# Tuning a minibinder against a Glomerellales ABM domain-containing protein

The starting design was an 86-residue minibinder that laid one strand and one helix against its target, an ABM domain-containing protein from Glomerellales. Every structure and binding outcome here was predicted, and nothing was measured.

Target sequence: MGTDQIDLVAIITPKKGQTERFLSLFAACAAHAEKSEPGTLRYRIHRGKRDETSGAEELVVCETYENAAALQTHLAGAHVKAMVGEIEAGTLTENVKVIHVTPGAGYERARF

Starting binder: QESPEEAVEKLEEKLEKIFEEAKKKGKMGYLLEIIQILPTDVDEAAKVEREFSFPLGDETVSFYYEARKEDGVVNFVLELRRRKNQ

Predicted structure:
Amino acid sequence: MGTDQIDLVAIITPKKGQTERFLSLFAACAAHAEKSEPGTLRYRIHRGKRDETSGAEELVVCETYENAAALQTHLAGAHVKAMVGEIEAGTLTENVKVIHVTPGAGYERARF
Amino acid sequence: QESPEEAVEKLEEKLEKIFEEAKKKGKMGYLLEIIQILPTDVDEAAKVEREFSFPLGDETVSFYYEARKEDGVVNFVLELRRRKNQ
Repeated sequence: MGTDQIDLVAIITPKKGQTERFLSLFAACAAHAEKSEPGTLRYRIHRGKRDETSGAEELVVCETYENAAALQTHLAGAHVKAMVGEIEAGTLTENVKVIHVTPGAGYERARF
Repeated sequence: QESPEEAVEKLEEKLEKIFEEAKKKGKMGYLLEIIQILPTDVDEAAKVEREFSFPLGDETVSFYYEARKEDGVVNFVLELRRRKNQ
């Protein structure tokens, strides 16, 4: 897509016992984005390896928006507001880190 | 048009207002507001690094962000941490 694309990586540390709830809230956001947000070009979450000593785990989110307007549309959605509201209330996450990224190297294959 | 110093001042003023509202409790949406302004305002600011902390209930909320411009592209990191008060 164009030079206006916004690529984000988020690294989420859920509060203990909240991983499945985070995934459920994220899945609702993803379902809405897939159906109704054509400018949300990528919206995926990945589970990291659980730390054997602390039991901590990290979730990695990859998001791509066609432009700033697409990001604004996504952030205005009810499902995103609900998830962010729980993050802000402190019941869901210990840490949230968001990184704006640009292409470095590598490839992605097309699919059918 | 806008000098880099002017852009940094505007960003800092917006962040300060967002955090003042968050400190009063009951103001939601501060994370969304921060995410929305960083790509736009930081494009006009050469580099910005700030850290804020404020109490929220029995926790301390720390917000760190860093942005810098490289090769015409603004890169940023935003991190929200929560810790129980000791």

The binder's third strand paired with the target, backbone to backbone: binder Phe76, Leu78, Leu80 and Arg82 hydrogen-bonded to target His100, Val98, Val96 and Glu94, respectively. From the binder's second helix, Leu31 and Leu32 covered a hydrophobic patch formed by target Leu75 and Val84. Where that helix began, the backbone of binder Gly29, Tyr30 and Leu31 hydrogen-bonded to target Glu88.

Each mutant was compared with the reference, meaning the best design up to that point.

## F76A

Carrying F76A, the binder was predicted to attach less firmly than the starting design. Binder Phe76 had rested against target Leu8 and His100, and alanine removed its ring. The mutant could not be placed reliably on the target, so lost packing was only a possible explanation. The starting design remained the reference.

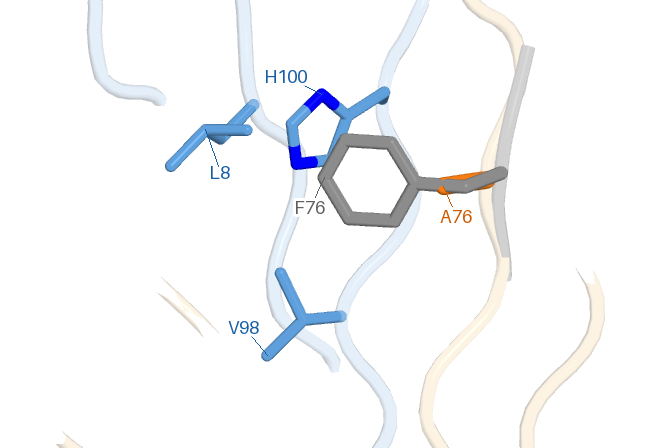
F76A beside target Leu8, Val98 and His100, with the old side chain gray, the new one orange and target residues blue. Here and below, any dashes link polar atoms that lie close in one sampled model; a bond that most other predictions lack is treated as absent in the text.

## M28P/I37L/L56Q

With M28P/I37L/L56Q applied, predicted binding went up. In the binder's first strand, Leu56 had only grazed target Glu88, whereas Gln56 hydrogen-bonded to its backbone, something a hydrocarbon side chain cannot do. Binder loop position 28 still brushed Glu88, and helix position 37 still had no lasting contact. The new bond was a plausible contributor, but no mutation was isolated. All three were carried forward.

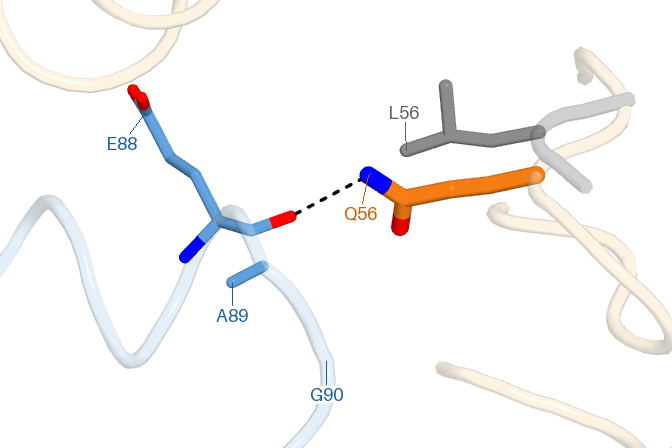
L56Q beside target Glu88, Ala89 and Gly90.

## K10R/F76A

Relative to the reference, K10R/F76A was predicted to bind better, and both mutations were kept. Binder Ala76 retained the backbone bond to target His100 but gave up the ring's packing against Leu8 and His100. Position 10, in the binder's first helix, had no stable target contact as either residue. The contacts did not explain the gain. Both the background and the accompanying mutation differed from the earlier F76A mutant, and either could have mattered.

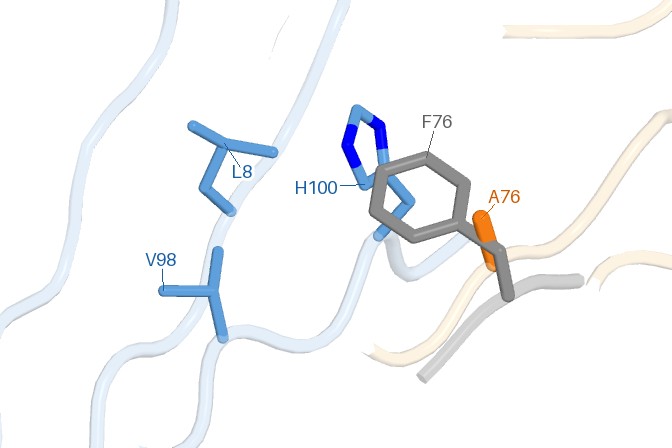
F76A with target Leu8, Val98 and His100.

## L32Q/Q56Y

Checked in silico, L32Q/Q56Y looked like a large downgrade and was dropped. Binder Leu32 had lain against target Leu75 and Val84, and binder Gln56 had bonded to the backbone of target Glu88. No dependable bound arrangement emerged for the mutant. A polar amide on a hydrophobic patch, the loss of the Gln56 bond, or both may have been responsible.

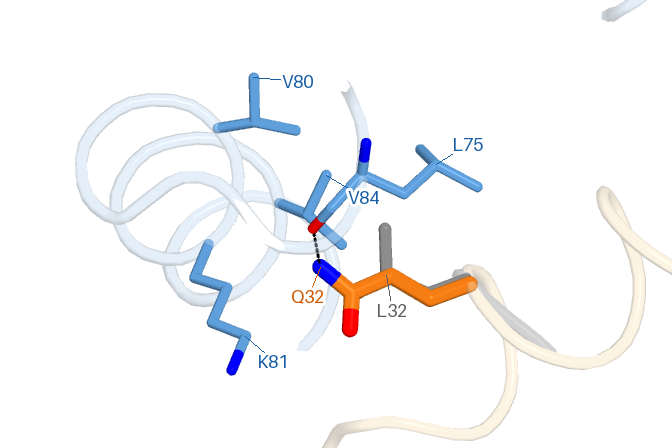
L32Q among target Leu75, Val80, Lys81 and Val84.

## Q56R/E59Y/E79S

Against the target, Q56R/E59Y/E79S was predicted to perform far worse than the reference, and it was discarded. It replaced binder Gln56, which bonded to target Glu88; Glu59, which formed a salt bridge from the second strand to target Lys15; and Glu79, which bonded to target Asn95 and leaned on Lys97. Losing these polar partnerships probably hurt, but the mutant's placement was too uncertain to show how.

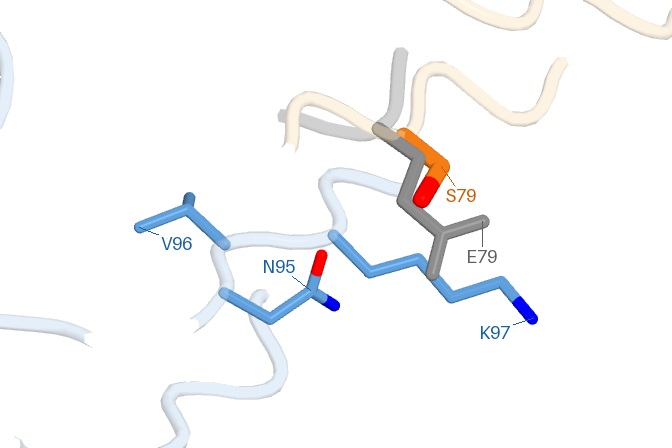
E79S beside target Asn95, Val96 and Lys97.

## L80M

The computed verdict on L80M was beneficial, and this mutant became the reference. Binder Met80 made the same backbone bond to target Val96 as leucine had. Its flexible, unbranched side chain may have fitted more easily, although no new contact demonstrated this.

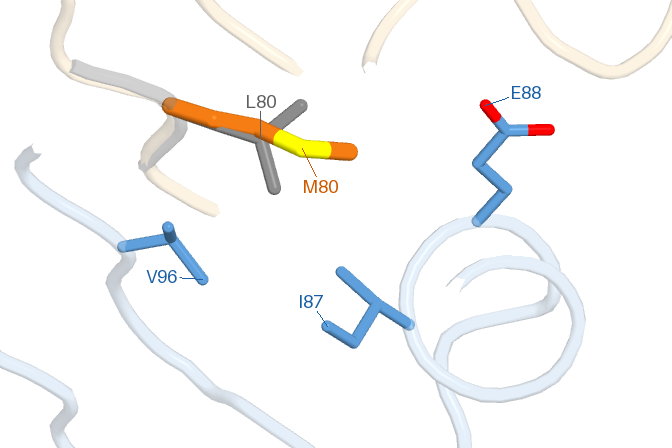
L80M beside target Ile87, Glu88 and Val96.

## G29M

Carrying G29M, the binder was expected to attach far less firmly, so glycine stayed. The backbone bond from binder loop residue 29 to target Glu88 gave way to a glancing contact. Binder Tyr30 also stopped packing against Glu88, while binder Val74 gained contact with target His100. Glycine permits backbone angles that other residues disfavor, and the loop may have needed that freedom.

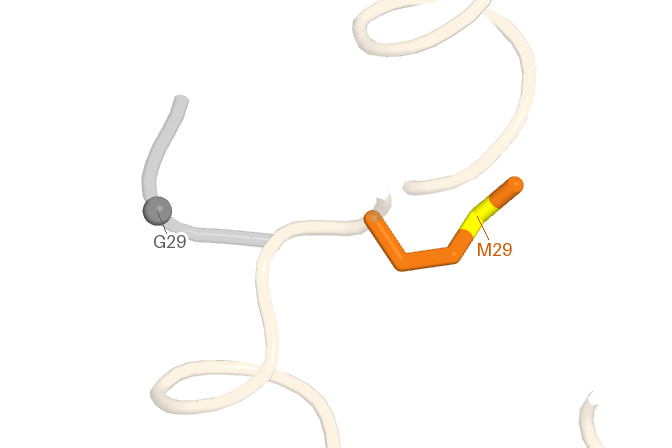
G29M, with the old binder laid onto the new pose and no target residue near enough to draw.

## M80F

When M80F was applied, predicted binding went down, and Met80 was retained. Binder Phe80 preserved the backbone bond to target Val96 and added packing against target Ile87 and Val96. More contact did not mean a better design here, perhaps because the rigid ring was harder to accommodate than methionine.

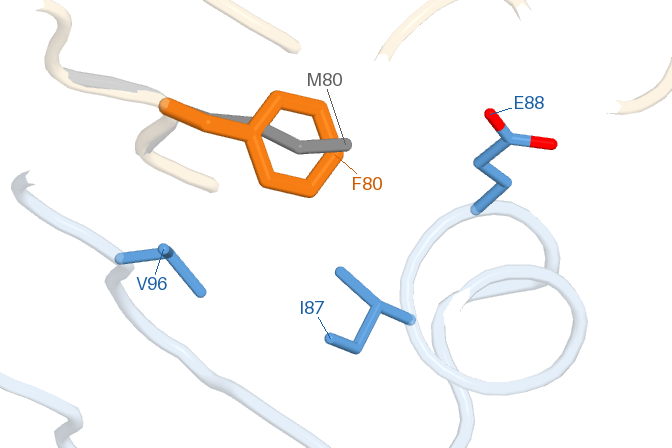
M80F beside target Ile87, Glu88 and Val96.

## A76L

Relative to the reference, A76L was predicted to bind far worse and was not kept. Binder Leu76 held the backbone bond to target His100 and also pressed against that residue. No lost contact explained the drop, though added bulk may have strained the strand pairing in this background.

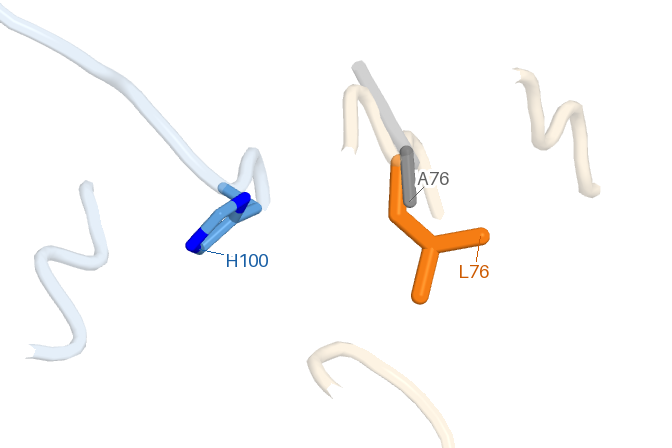
A76L beside target His100.

## A76Y/V77I

In silico, A76Y/V77I looked like a major downgrade and was set aside. Binder Tyr76 added packing to its backbone bond with target His100, and binder Ile77 reached target Ile99 as well as Lys97, which valine already touched. The result was consistent with this reference favoring a small residue at 76, but the two mutations could not be separated.

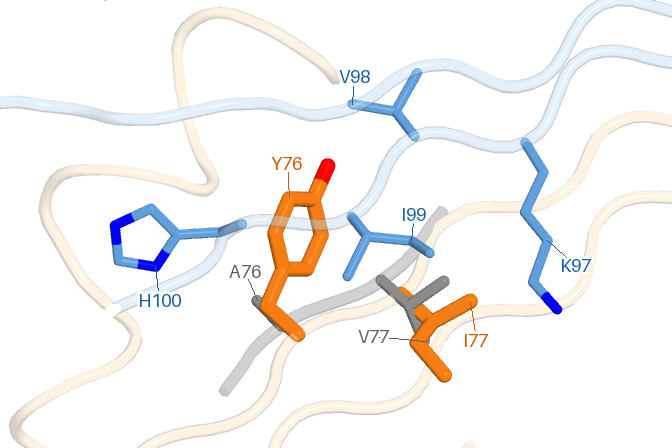
A76Y/V77I along target Lys97, Val98, Ile99 and His100.

## L38M

Against the target, L38M performed worse than the reference in the predictions, so leucine stayed. From the binder's second helix, Leu38 had rested on target Val98, and the longer methionine reached both Val98 and His100. These contacts offered no clear reason for the decline.

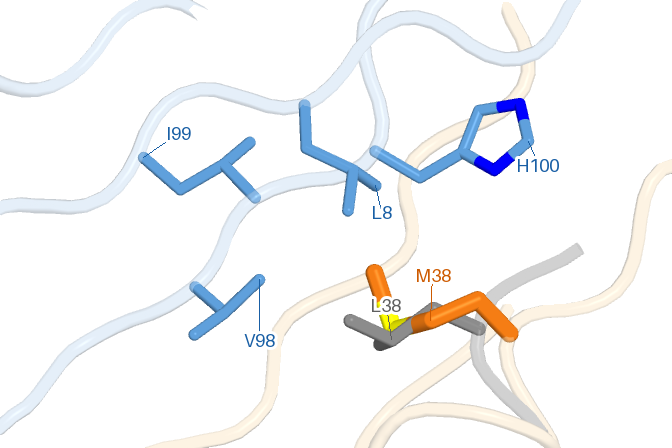
L38M near target Leu8, Val98, Ile99 and His100.

## Y30L/I34K/L78I

The computed verdict on Y30L/I34K/L78I was roughly neutral, leaving the reference unchanged. Binder Leu30 only skimmed target Glu88, where tyrosine had bonded and packed, and binder Leu31 lost its hold on target Val84 and Glu88. Binder position 34 stayed out of regular contact, and Ile78 kept the backbone bond to target Val98.

Meanwhile, binder Glu33 gained a salt bridge to target Lys81, and binder Leu37 met target Leu71 and Gln72. The helix seemed to have traded one set of contacts for another.

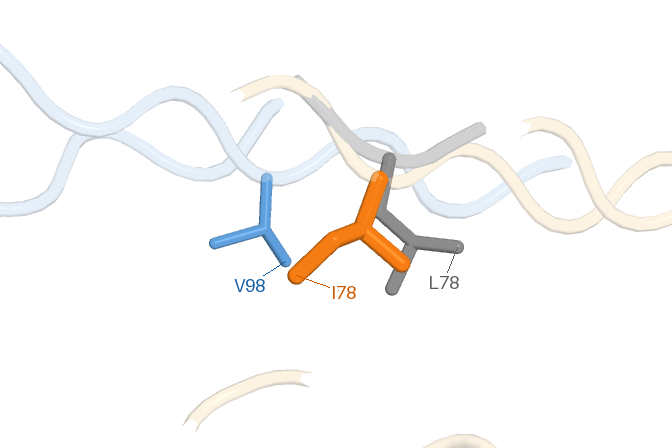
L78I beside target Val98.

## V74Y

Carrying V74Y, the binder was predicted to attach more firmly, making this the new reference. Early in the binder's third strand, Val74 had scarcely reached target His100 and Thr102. Tyr74 settled against His100, plausibly because its longer, aromatic side chain offered a broad surface to the histidine ring.

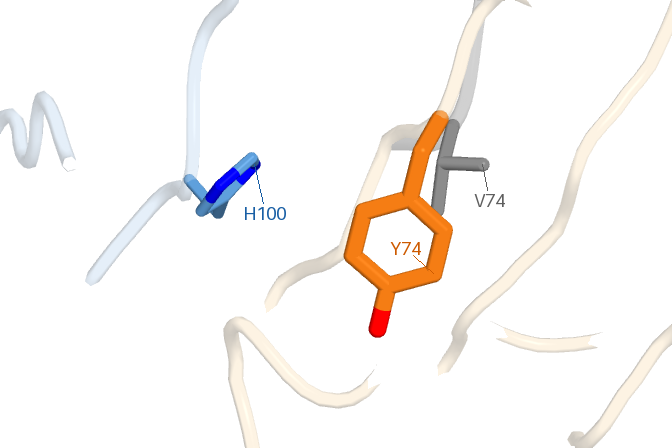
V74Y beside target His100.

## K27N/Y74L/L78I

With K27N/Y74L/L78I applied, predicted binding fell sharply, and none of the three was kept. Binder loop position 27 still lacked a persistent contact, Leu74 still lay against target His100, and Ile78 still bonded to target Val98. Elsewhere, binder Leu38 and Pro39 lost their packing against target Val98 and Leu71, while binder Val73 and Ala76 gained packing against target Thr102 and His100. This suggested a shift in how the binder sat, without identifying its cause.

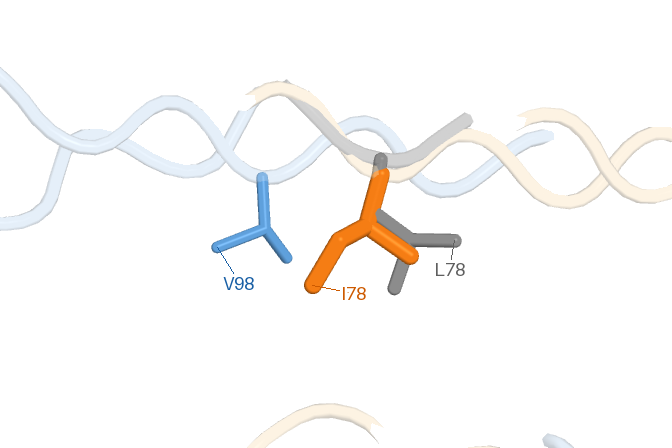
L78I with target Val98.

## K27N/V73K

Compared with the reference, K27N/V73K was expected to bind far worse and was rejected. Binder Val73 had grazed target Thr102, and Lys73 merely grazed Thr102 and Pro103. Binder Asn27, like lysine, made no lasting contact. However, binder Gly29 lost its bond to target Glu88, and binder Pro39 no longer rested on target Leu71, so the harm may have been indirect.

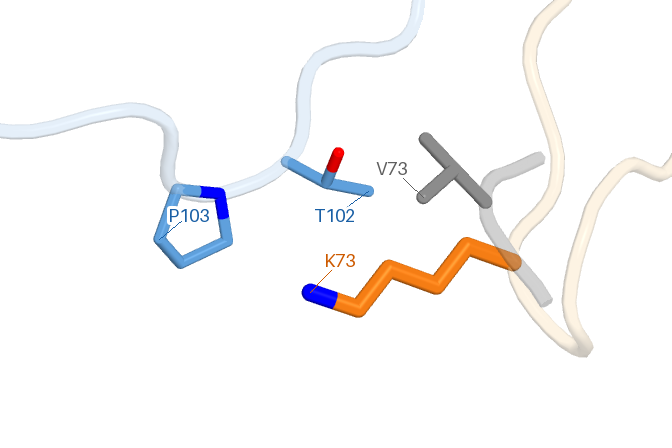
V73K near target Thr102 and Pro103.

## K27N

Checked alone in silico, K27N looked like a downgrade, and lysine was retained. Neither residue at binder position 27 engaged the target consistently, so contacts did not explain the result. An effect on loop shape or overall charge was possible.

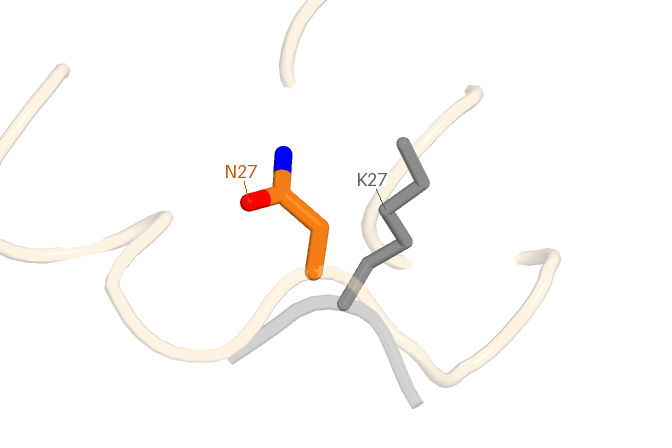
K27N, with no target residue close enough to draw.

## G29M in the Tyr74 background

Against the target, G29M was again predicted to perform far worse than the reference and was dropped. Binder position 29 once more exchanged its backbone bond to target Glu88 for a faint touch, and this time binder Pro39 lost its packing against target Leu71. Similar results in two backgrounds strengthened the inference that glycine suited this loop.

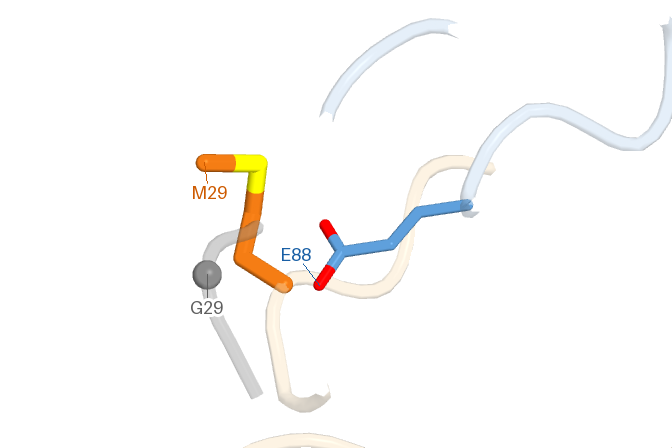
G29M beside target Glu88.

## Y74L

Assessed computationally, Y74L was about inconsequential, so Tyr74 stayed. Binder Leu74 also packed against target His100 and added a backbone hydrogen bond to it, suggesting that an aromatic ring was not essential. Binder Pro28 and Leu38 gained packing against target Glu88 and Leu8, respectively. Possibly offsetting these gains, target Glu88 lost its bond from binder Gly29 and its packing with Tyr30, and binder Glu59 came near the like-charged target Glu94.

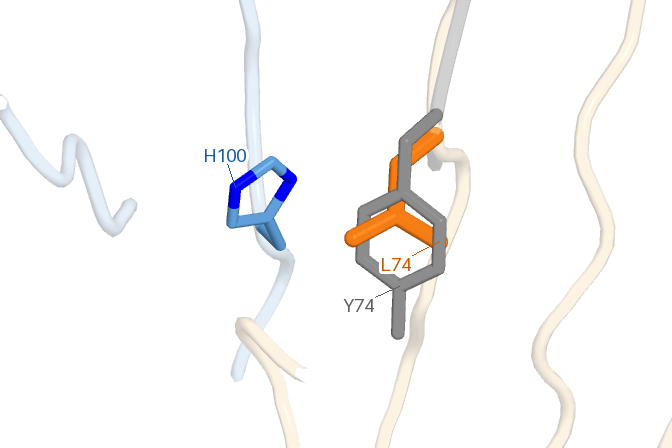
Y74L beside target His100.

## L78I

Carrying L78I alone, the binder was predicted to attach far less firmly, and leucine was kept. The backbone bond from binder position 78 to target Val98 persisted, so the contacts left the loss unexplained. Isoleucine branches closer to the backbone and may have fitted poorly. Any such cost apparently depended on context, since Y30L/I34K/L78I had been about neutral.

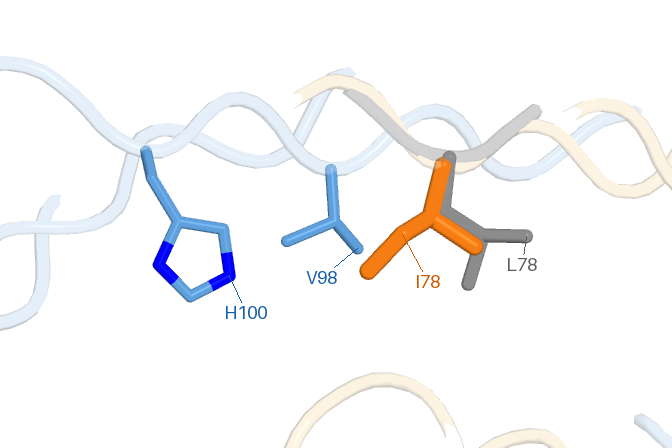
L78I beside target Val98 and His100.

## The final design: K10R/M28P/I37L/L56Q/V74Y/F76A/L80M

The best design overall was the reference established by V74Y. It was predicted to bind far better than the starting design, and its interface was modelled with confidence.

Final binder: QESPEEAVERLEEKLEKIFEEAKKKGKPGYLLEIIQLLPTDVDEAAKVEREFSFPQGDETVSFYYEARKEDGVYNAVLEMRRRKNQ

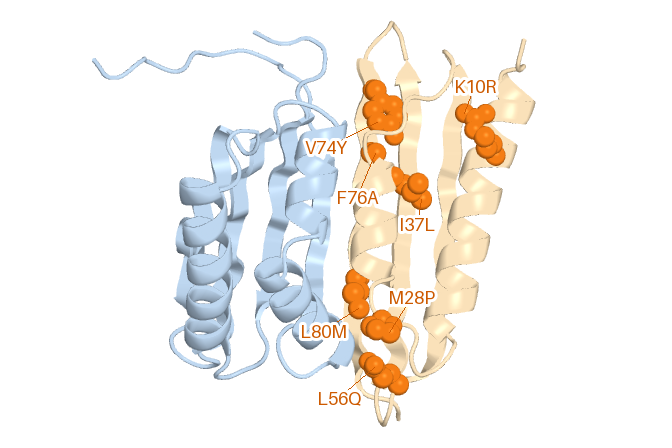
The final complex, with the target pale blue, the binder pale orange and side chains that differ from the start as orange spheres.

## What this target wants from a binder

The predictions favored a binder strand paired through positions 76, 78, 80 and 82 with the backbone of target His100, Val98, Val96 and Glu94. On that strand they favored leucine at 78, flexible methionine at 80, and tyrosine or leucine at 74 to reach target His100. Small alanine suited position 76 in the later designs, though not as a lone change to the start.

They also favored hydrophobic side chains in and just after the second helix. Binder Leu31, Leu32, Ile35, Leu38 and Pro39 together covered target Ile6, Leu71, Leu75, Val84, Ile87 and Val98. Target Glu88 was the polar hub, bonding with the backbone of binder residues 29 to 31 and, through its own backbone, with binder Gln56 and Arg82. The favored design also kept an acidic residue at 59 for target Lys15, and hydrogen-bonding side chains at 79 and 81 for target Asn95.

In the later designs, the predictions argued against methionine at binder position 29 or 38, asparagine at 27, added bulk at 76, isoleucine alone at 78 and phenylalanine at 80. They also disfavored the combinations that replaced Gln56 along with Leu32, or with Glu59 and Glu79. Several mutants gained contacts yet lost predicted affinity, so side-chain fit appeared to matter more than the amount of contact.